# Designing a minibinder against a DUF3558 domain-containing protein

The target is a DUF3558 domain-containing protein from Nocardiaceae.

Target sequence: MRSTGRHPLAAACASALLLTGCAASTQGSPVASGDASTESMTVASGPREPFDPCTIPKSAVTASGLDVSTERPDFAGITTYPGWQNCAWDGPTETPWYFLIVQSSINSLDQFLRSPQNVNQVPVHIGPRAAVQYNLSEDGDPPEGCRIALEAGGNLLIFILHKIGSKDLSGDPCAEVNKHAEDLQSHLPK

Starting binder sequence: MSKEEEFDEKLSKKIDEAIEEKNYSKLRELYYSSPLTLDMLGIDYKEYEDEVLKKAKEALKKVKKK

The two are predicted to dock like this:
């Protein structure tokens, strides 16, 4: 309805609005909203590095039973991979039967789970988080590894547990990876 | 050299070193972390299972566990 906008009467009202309406209301909400800066959290870095799993506190890693002295941020000596971050630890120091890897990606969980190598997908909960437990198709029978994938703070997080293939002491990879994910999830973003 | 080629070269070296050292824990780590990475590059994982990962896979098949 433009008829009112063309009347000089609007000019008189505009002066009254100018004092408070614009300043108060617009500055209050629009400045916050006006720049869509409500999503500004997502714009803070743009396309970027995912969460770094090595920032999980060493005390939390130790409390979960992982050997923090074995913490390694690189993918087996390869320090970077585009769109991914990595951290790994061995199980308890005496005779570890497994290692744990946590990987973080800017990629989508749904797209990731469509890969045909990700088999035996089972919905689980890790604390308050919906997650998916699964195996690689090459993990064997019974599987020598187990994985949990979830989203946290806009990151795809993957907990990977695999047997070292060693020893007298070994457990259930899925039970163990679930335990570590439960122990560590509160330190993930959001 | 592309970043993907640089990554593949480094991975191949690490696999060779792990095999030489009989470090089967590291070899498993290299192997089982790599399929995820390749898949996220949009490469068909089975088609890319080439020279780099193939030697790790073959060495792991021969690992004797006691």
């Amino acid at each position: 309805m433009r008829s009112t906008g063309r009347h000089p009467l609007a000019a008189a009202c505009a002066s009254a609005l100018l004092l408070t309406g614009c300043a108060a209301s617009t500055q209050g909400s629009p400045v916050a909203s006006g720049d869509a800066s409500t999503e500004s959290m997502t714009v803070a870095s743009g396309p970027r590095e995912p969460f770094d799993p090595c920032t999980i506190p060493k005390s939390a890693v130790t409390a979960s039973g992982l050997d923090v002295s074995t913490e390694r941020p690189d993918f087996a000596g390869i320090t970077t991979y585009p769109g991914w971050q990595n951290c790994a630890w061995d199980g308890p120091t005496e005779t570890p039967w497994y290692f744990l890897i946590v990987q973080s990606s800017i990629n989508s969980l749904d797209q990731f789970l469509r890969s045909p190598q990700n088999v035996n997908q089972v919905p689980v909960h890790i604390g308050p988080r919906a997650a998916v437990q699964y195996n690689l198709s090459e993990d064997g029978d019974p599987p020598e590894g187990c994985r949990i994938a979830l989203e946290a703070g806009g990151n795809l997080l993957i907990f990977i547990l695999h047997k070292i293939g060693s020893k007298d002491l070994s457990g259930d990879p899925c039970a163990e990876v679930n335990k570590h994910a439960e122990d560590l999830q509160s330190h993930l973003p959001k | 050299m592309s970043k993907e080629e640089e990554f593949d070269e480094k991975l191949s070296k690490k696999i060779d070193e792990a095999i030489e050292e009989k470090n089967y824990s590291k070899l498993r780590e290299l192997y089982y972390s790599s399929p995820l990475t390749l898949d996220m590059l949009g490469i068909d994982y089975k088609e890319y299972e080439d020279e780099v990962l193939k030697k790790a896979k073959e060495a792991l098949k021969k690992v004797k566990k006691k």

All structures and effects on binding described here are a model's predictions, presumably reasonable but not measured.

Round 1. Y31N+M40Y+Y45Q is predicted to be unfavorable for binding. The binder gives up aromatic rings at position 31 in helix 2 and position 45 in the following loop, and gains one at position 40. Neither this variant nor the starting design docks convincingly, so contacts cannot explain the loss. The starting design remains the parent sequence.

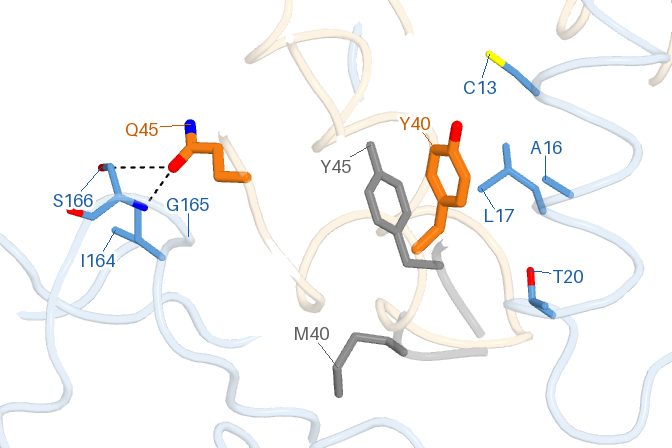
M40Y and Y45Q, with the old binder overlaid on the new pose, showing old side chains in gray, new ones in orange and target residues, including Leu17 and Ile164, in blue. Throughout, dashed lines are the polar contacts of just the one model drawn; some don't hold up in repeat predictions, and the text doesn't count them.

Round 2. F7V+S33K in the binder is expected to lower affinity for the target. An aromatic residue in helix 1 shrinks, and a small serine in helix 2 becomes a long, positively charged lysine. The binder's placement is still too uncertain to suggest a cause, and both changes are dropped.

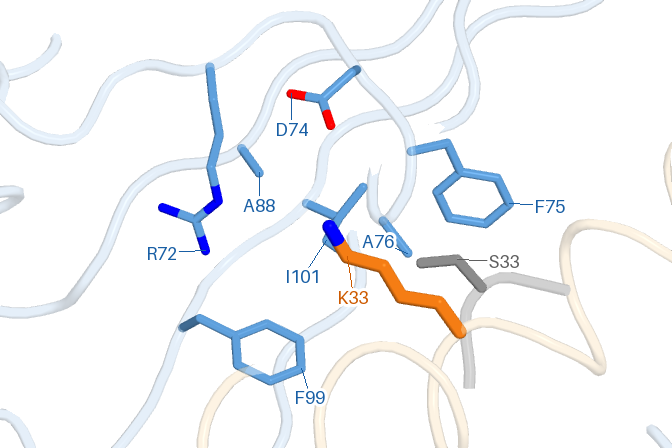
S33K, shown with target residues including Arg72, Phe75 and Ile101.

Round 3. Per the model, K26M probably does not alter affinity for the target. The methionine removes a charge from helix 2 but finds no consistent partner on the target, which may be why it matters little. The parent sequence keeps Lys26.

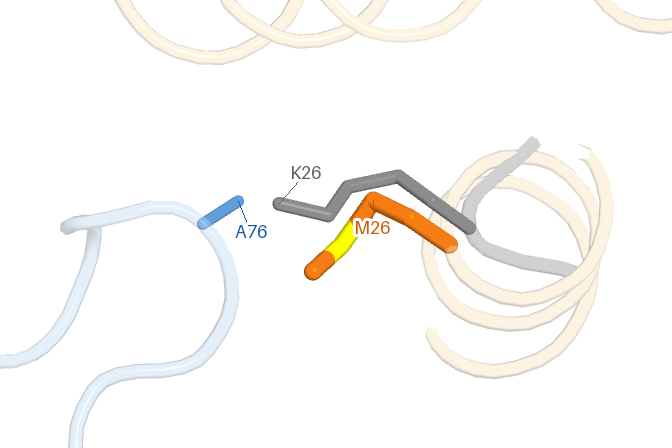
K26M, shown with target Ala76.

Round 4. Y32L+P35A+M40E is computed to be unfavorable for binding. Helix 2 loses an aromatic ring and a rigid proline, and trades a nonpolar methionine for an acid. With no reliable docking before or after, the reason stays open, and the changes are discarded.

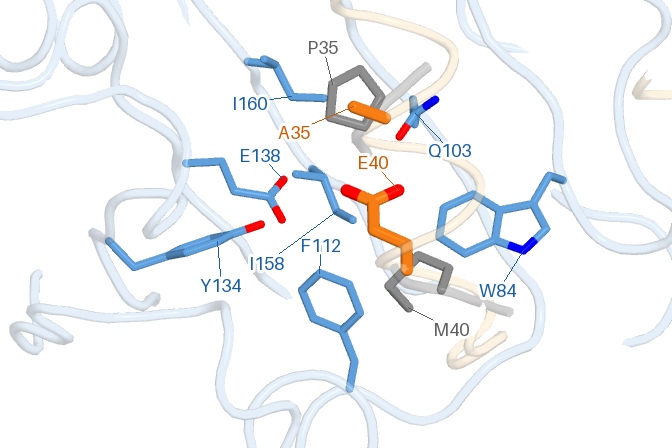
M40E and P35A, with the old binder overlaid on the new pose, and target residues including Trp84, Phe112 and Ile158.

Round 5. D39S in the binder is expected to leave affinity for the target about the same. Ser39 hydrogen-bonds to target Ser115, though the parent sequence offers no trustworthy pose for comparison. This polar contact appears to bring no net benefit, and Asp39 stays.

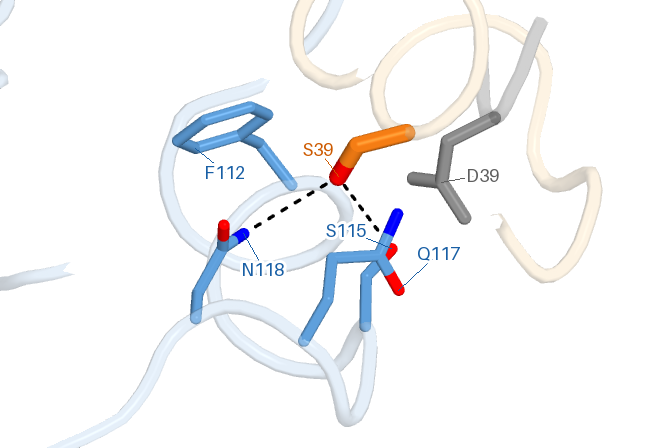
D39S, shown with target Phe112, Ser115, Gln117 and Asn118.

Round 6. Per the model, Y32F+S33G probably boosts affinity for the target greatly. Where docking was uncertain, binder Phe32 now rests against target Leu136, Glu138 and His162, with a backbone hydrogen bond to Arg147. Binder Gly33 makes another to target Gln103. Each change removes a hydroxyl, which plausibly lets helix 2 come close enough for its backbone to bond, although their contributions cannot be separated. Both enter the parent sequence.

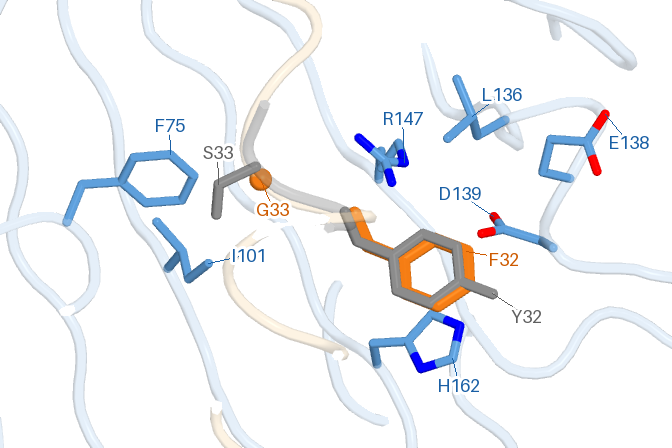
Y32F and S33G, shown with target residues including Leu136, Glu138, Arg147 and His162.

Round 7. D39K+E49L is predicted to be strongly unfavorable for binding. Binder Asp39 hydrogen-bonds to target Asn107 and lies against Phe112, whereas lysine only grazes Gln111 and Phe112. Leucine at binder position 49 removes a negative charge near target Glu138 but scarcely reaches Gln117. The lost contacts at position 39 may outweigh any relief from repulsion, or Glu49 may matter in some less visible way. Neither change is kept.

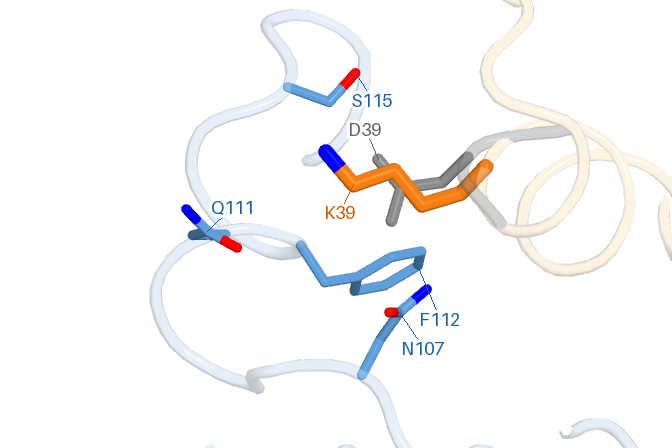
D39K, shown with target Asn107, Gln111, Phe112 and Ser115.

Round 8. K10E+S34V+D39F in the binder is expected to raise affinity for the target. In helix 1, Glu10 retains the contact with target Ile78 and adds hydrogen bonds to the side chain and backbone of Thr79. In helix 2, Phe39 gives up a hydrogen bond but spreads across target Asn107, Gln111 and Phe112, while Val34 touches target Phe75 less than serine does. The new bonds and the broad ring are both plausible sources of the gain. All three changes are carried forward.

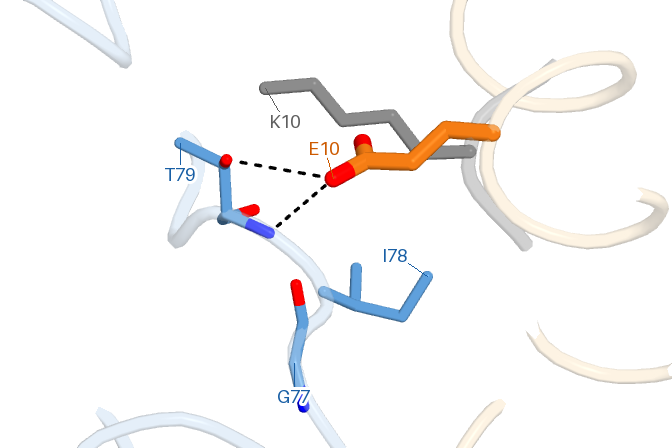
K10E, shown with target Gly77, Ile78 and Thr79.

Round 9. Per the model, T37P probably boosts affinity for the target. Thr37 in helix 2 only brushes target Trp84, whereas proline nestles against both Tyr81 and Trp84 and makes a backbone hydrogen bond to Tyr81. Proline often disrupts helices, but here its nonpolar ring seems to suit the aromatic pair. Binder Leu30 and Leu41 also pick up target Phe75 and Tyr81, respectively, although Glu10 loses its bond to the target Thr79 side chain. Pro37 joins the parent sequence.

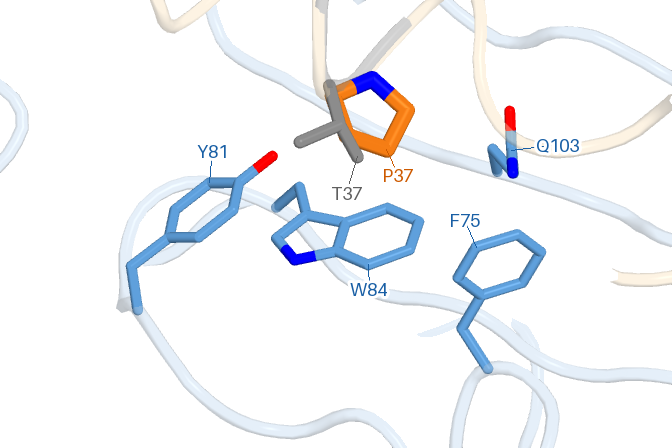
T37P, shown with target Phe75, Tyr81, Trp84 and Gln103.

Round 10. K14L+R28Y+Y45T is modelled as strongly unfavorable for binding. Binder Leu14 meets target Gly77 and Ile78 just as lysine does, and Tyr28 keeps target Phe99 while adding His162 and a hydrogen bond to the Gly165 backbone. In the binder's loop, Tyr45 covers target Gln117, Leu136 and Glu138, but threonine offers only a hydrogen bond to Gln117. Losing that ring may be the main cost, though any of the three changes could contribute. None is retained.

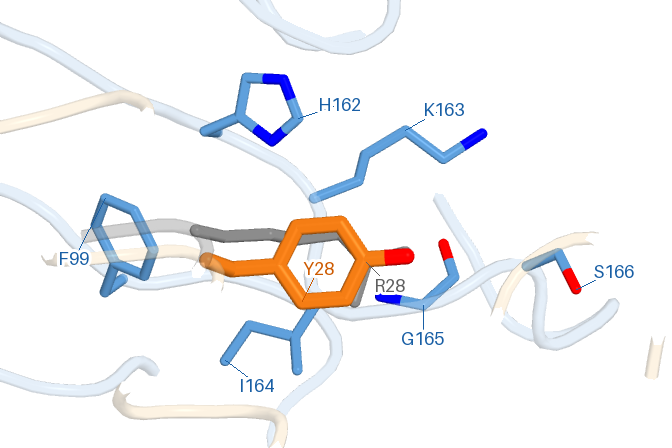
R28Y, shown with target residues including Phe99, His162 and Gly165.

Round 11. E29P in the binder is expected to lower affinity for the target. Glu29 in helix 2 forms a salt bridge with target Arg72 and leans on Phe99, while proline contacts only Ile101. The change does remove an acid near target Asp90, but the lost salt bridge, perhaps with added helical strain, seems to count for more. Glu29 stays.

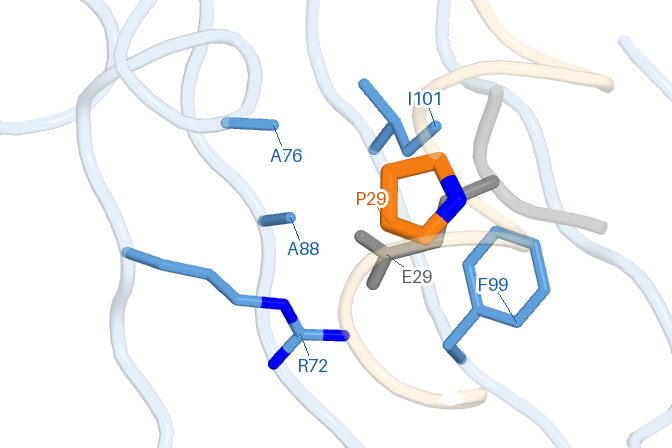
E29P, shown with target residues including Arg72, Phe99 and Ile101.

Round 12. Per the model, L30F+L36N probably lowers affinity for the target sharply. Binder Leu30 fits against target Phe75 and Ala76, which the bulkier phenylalanine merely skims. Binder Leu36 sits among target Gln103, Ser105, Phe112 and Ile158, and asparagine keeps only the last two, both poor partners for a polar amide. Helix 2 likely suffers from a mismatch of shape at one site, polarity at the other, or both. The leucines remain.

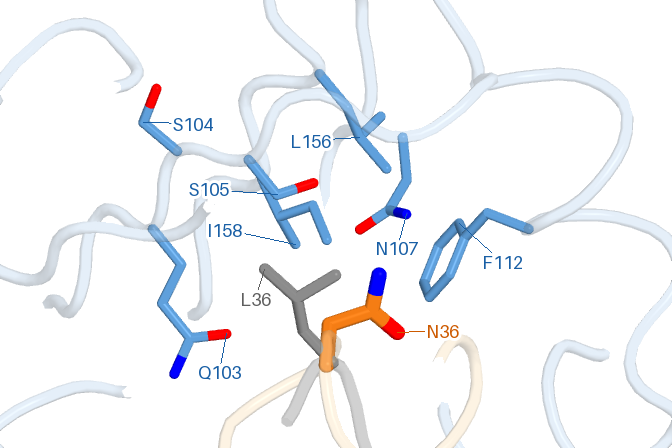
L36N, shown with target residues including Gln103, Ser105, Phe112 and Ile158.

Round 13. F39D+E49K is predicted to be strongly unfavorable for binding. Returning binder position 39 to aspartate forfeits the ring's contacts with target Asn107, Gln111 and Phe112. Binder Lys49 turns a like-charge pairing with target Glu138 into a salt bridge, yet the whole binder shifts, and its Pro35 leaves target Leu136. The missing ring is a likely cause, but Glu49 is also replaced in round 7, so its loss cannot be dismissed. The parent sequence is unchanged.

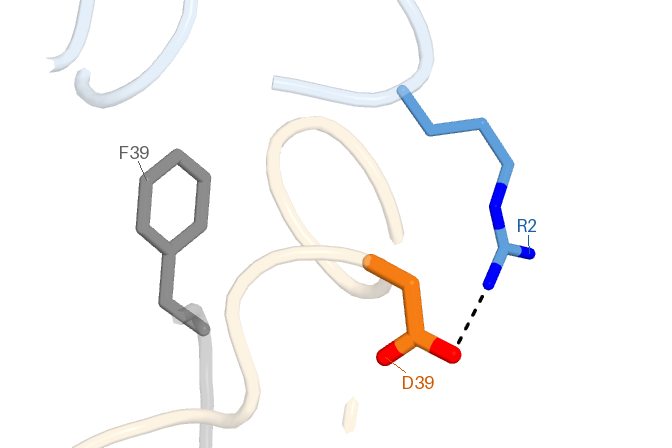
F39D, with the old binder overlaid on the new pose, and target Arg2.

Round 14. F7P in the binder is expected to lower affinity for the target. Phe7 in helix 1 spans target Ile78 and Tyr81, while proline reaches only Tyr81, and binder Lys14 slips away from target Gly77. Proline is probably too short to cover this loop and may also disturb the helix. Phe7 is kept.

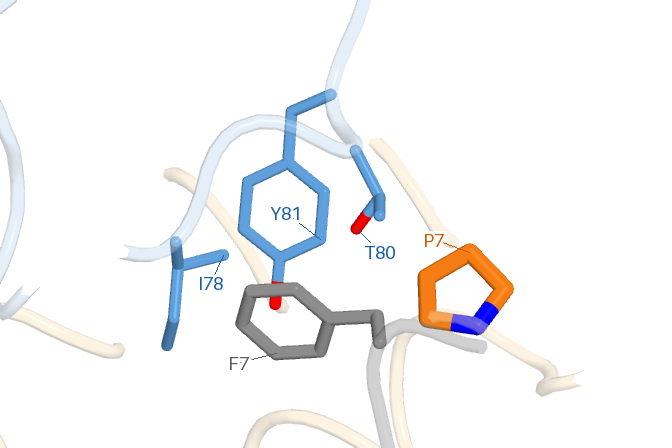
F7P, shown with target Ile78, Thr80 and Tyr81.

Round 15. Per the model, M40V+D50N probably boosts affinity for the target. Like methionine, Val40 in helix 2 contacts target Gly83 and Trp84, but it exchanges Ser105 for Tyr81. A compact, branched side chain may fit this aromatic loop better. Binder position 50 has no lasting target contact in either form, though an indirect effect remains possible. Both changes are adopted.

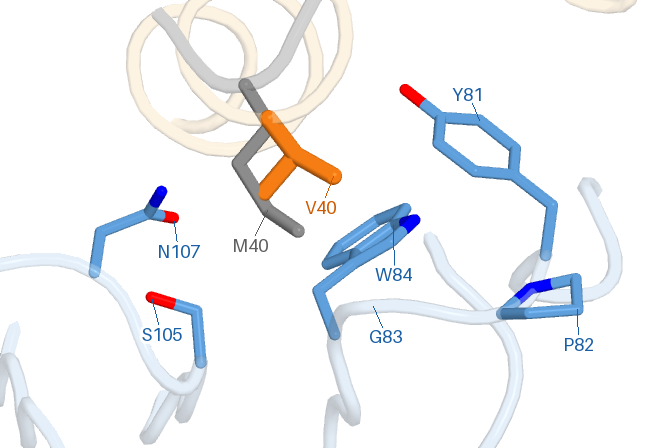
M40V, shown with target residues including Tyr81, Gly83, Trp84 and Ser105.

The best design overall comes from round 15 and carries K10E+Y32F+S33G+S34V+T37P+D39F+M40V+D50N. It is predicted to bind far better than the starting design, through a confidently modelled interface.

Final binder sequence: MSKEEEFDEELSKKIDEAIEEKNYSKLRELYFGVPLPLFVLGIDYKEYENEVLKKAKEALKKVKKK

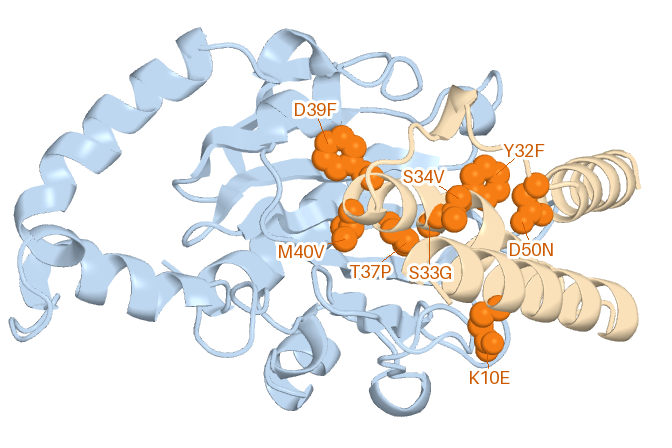
The final complex, with the target in pale blue, the binder in pale orange and side chains that differ from the start as orange spheres.

The predictions favor a binder whose helix 2 presents a close-fitting, largely nonpolar surface. Phe32 and Gly33, introduced together, combine an aromatic ring with backbone hydrogen bonds to target Arg147 and Gln103. Compact Pro37 and Val40 suit target Tyr81 and Trp84, while Leu36 and Phe39 cover the region around target Phe112, and Leu30 meets target Phe75. Around this core, the model prefers an acid at binder position 29 facing target Arg72, a large aromatic at position 7 against target Ile78 and Tyr81, and probably a tyrosine at position 45.

The predictions argue against proline at binder positions 7 and 29, even though it is favored at 37. Less certainly, because these changes come in combinations, they also discourage a bulkier residue at 30, a polar one at 36, a charge at 39, a small residue at 45 and the replacement of Glu49.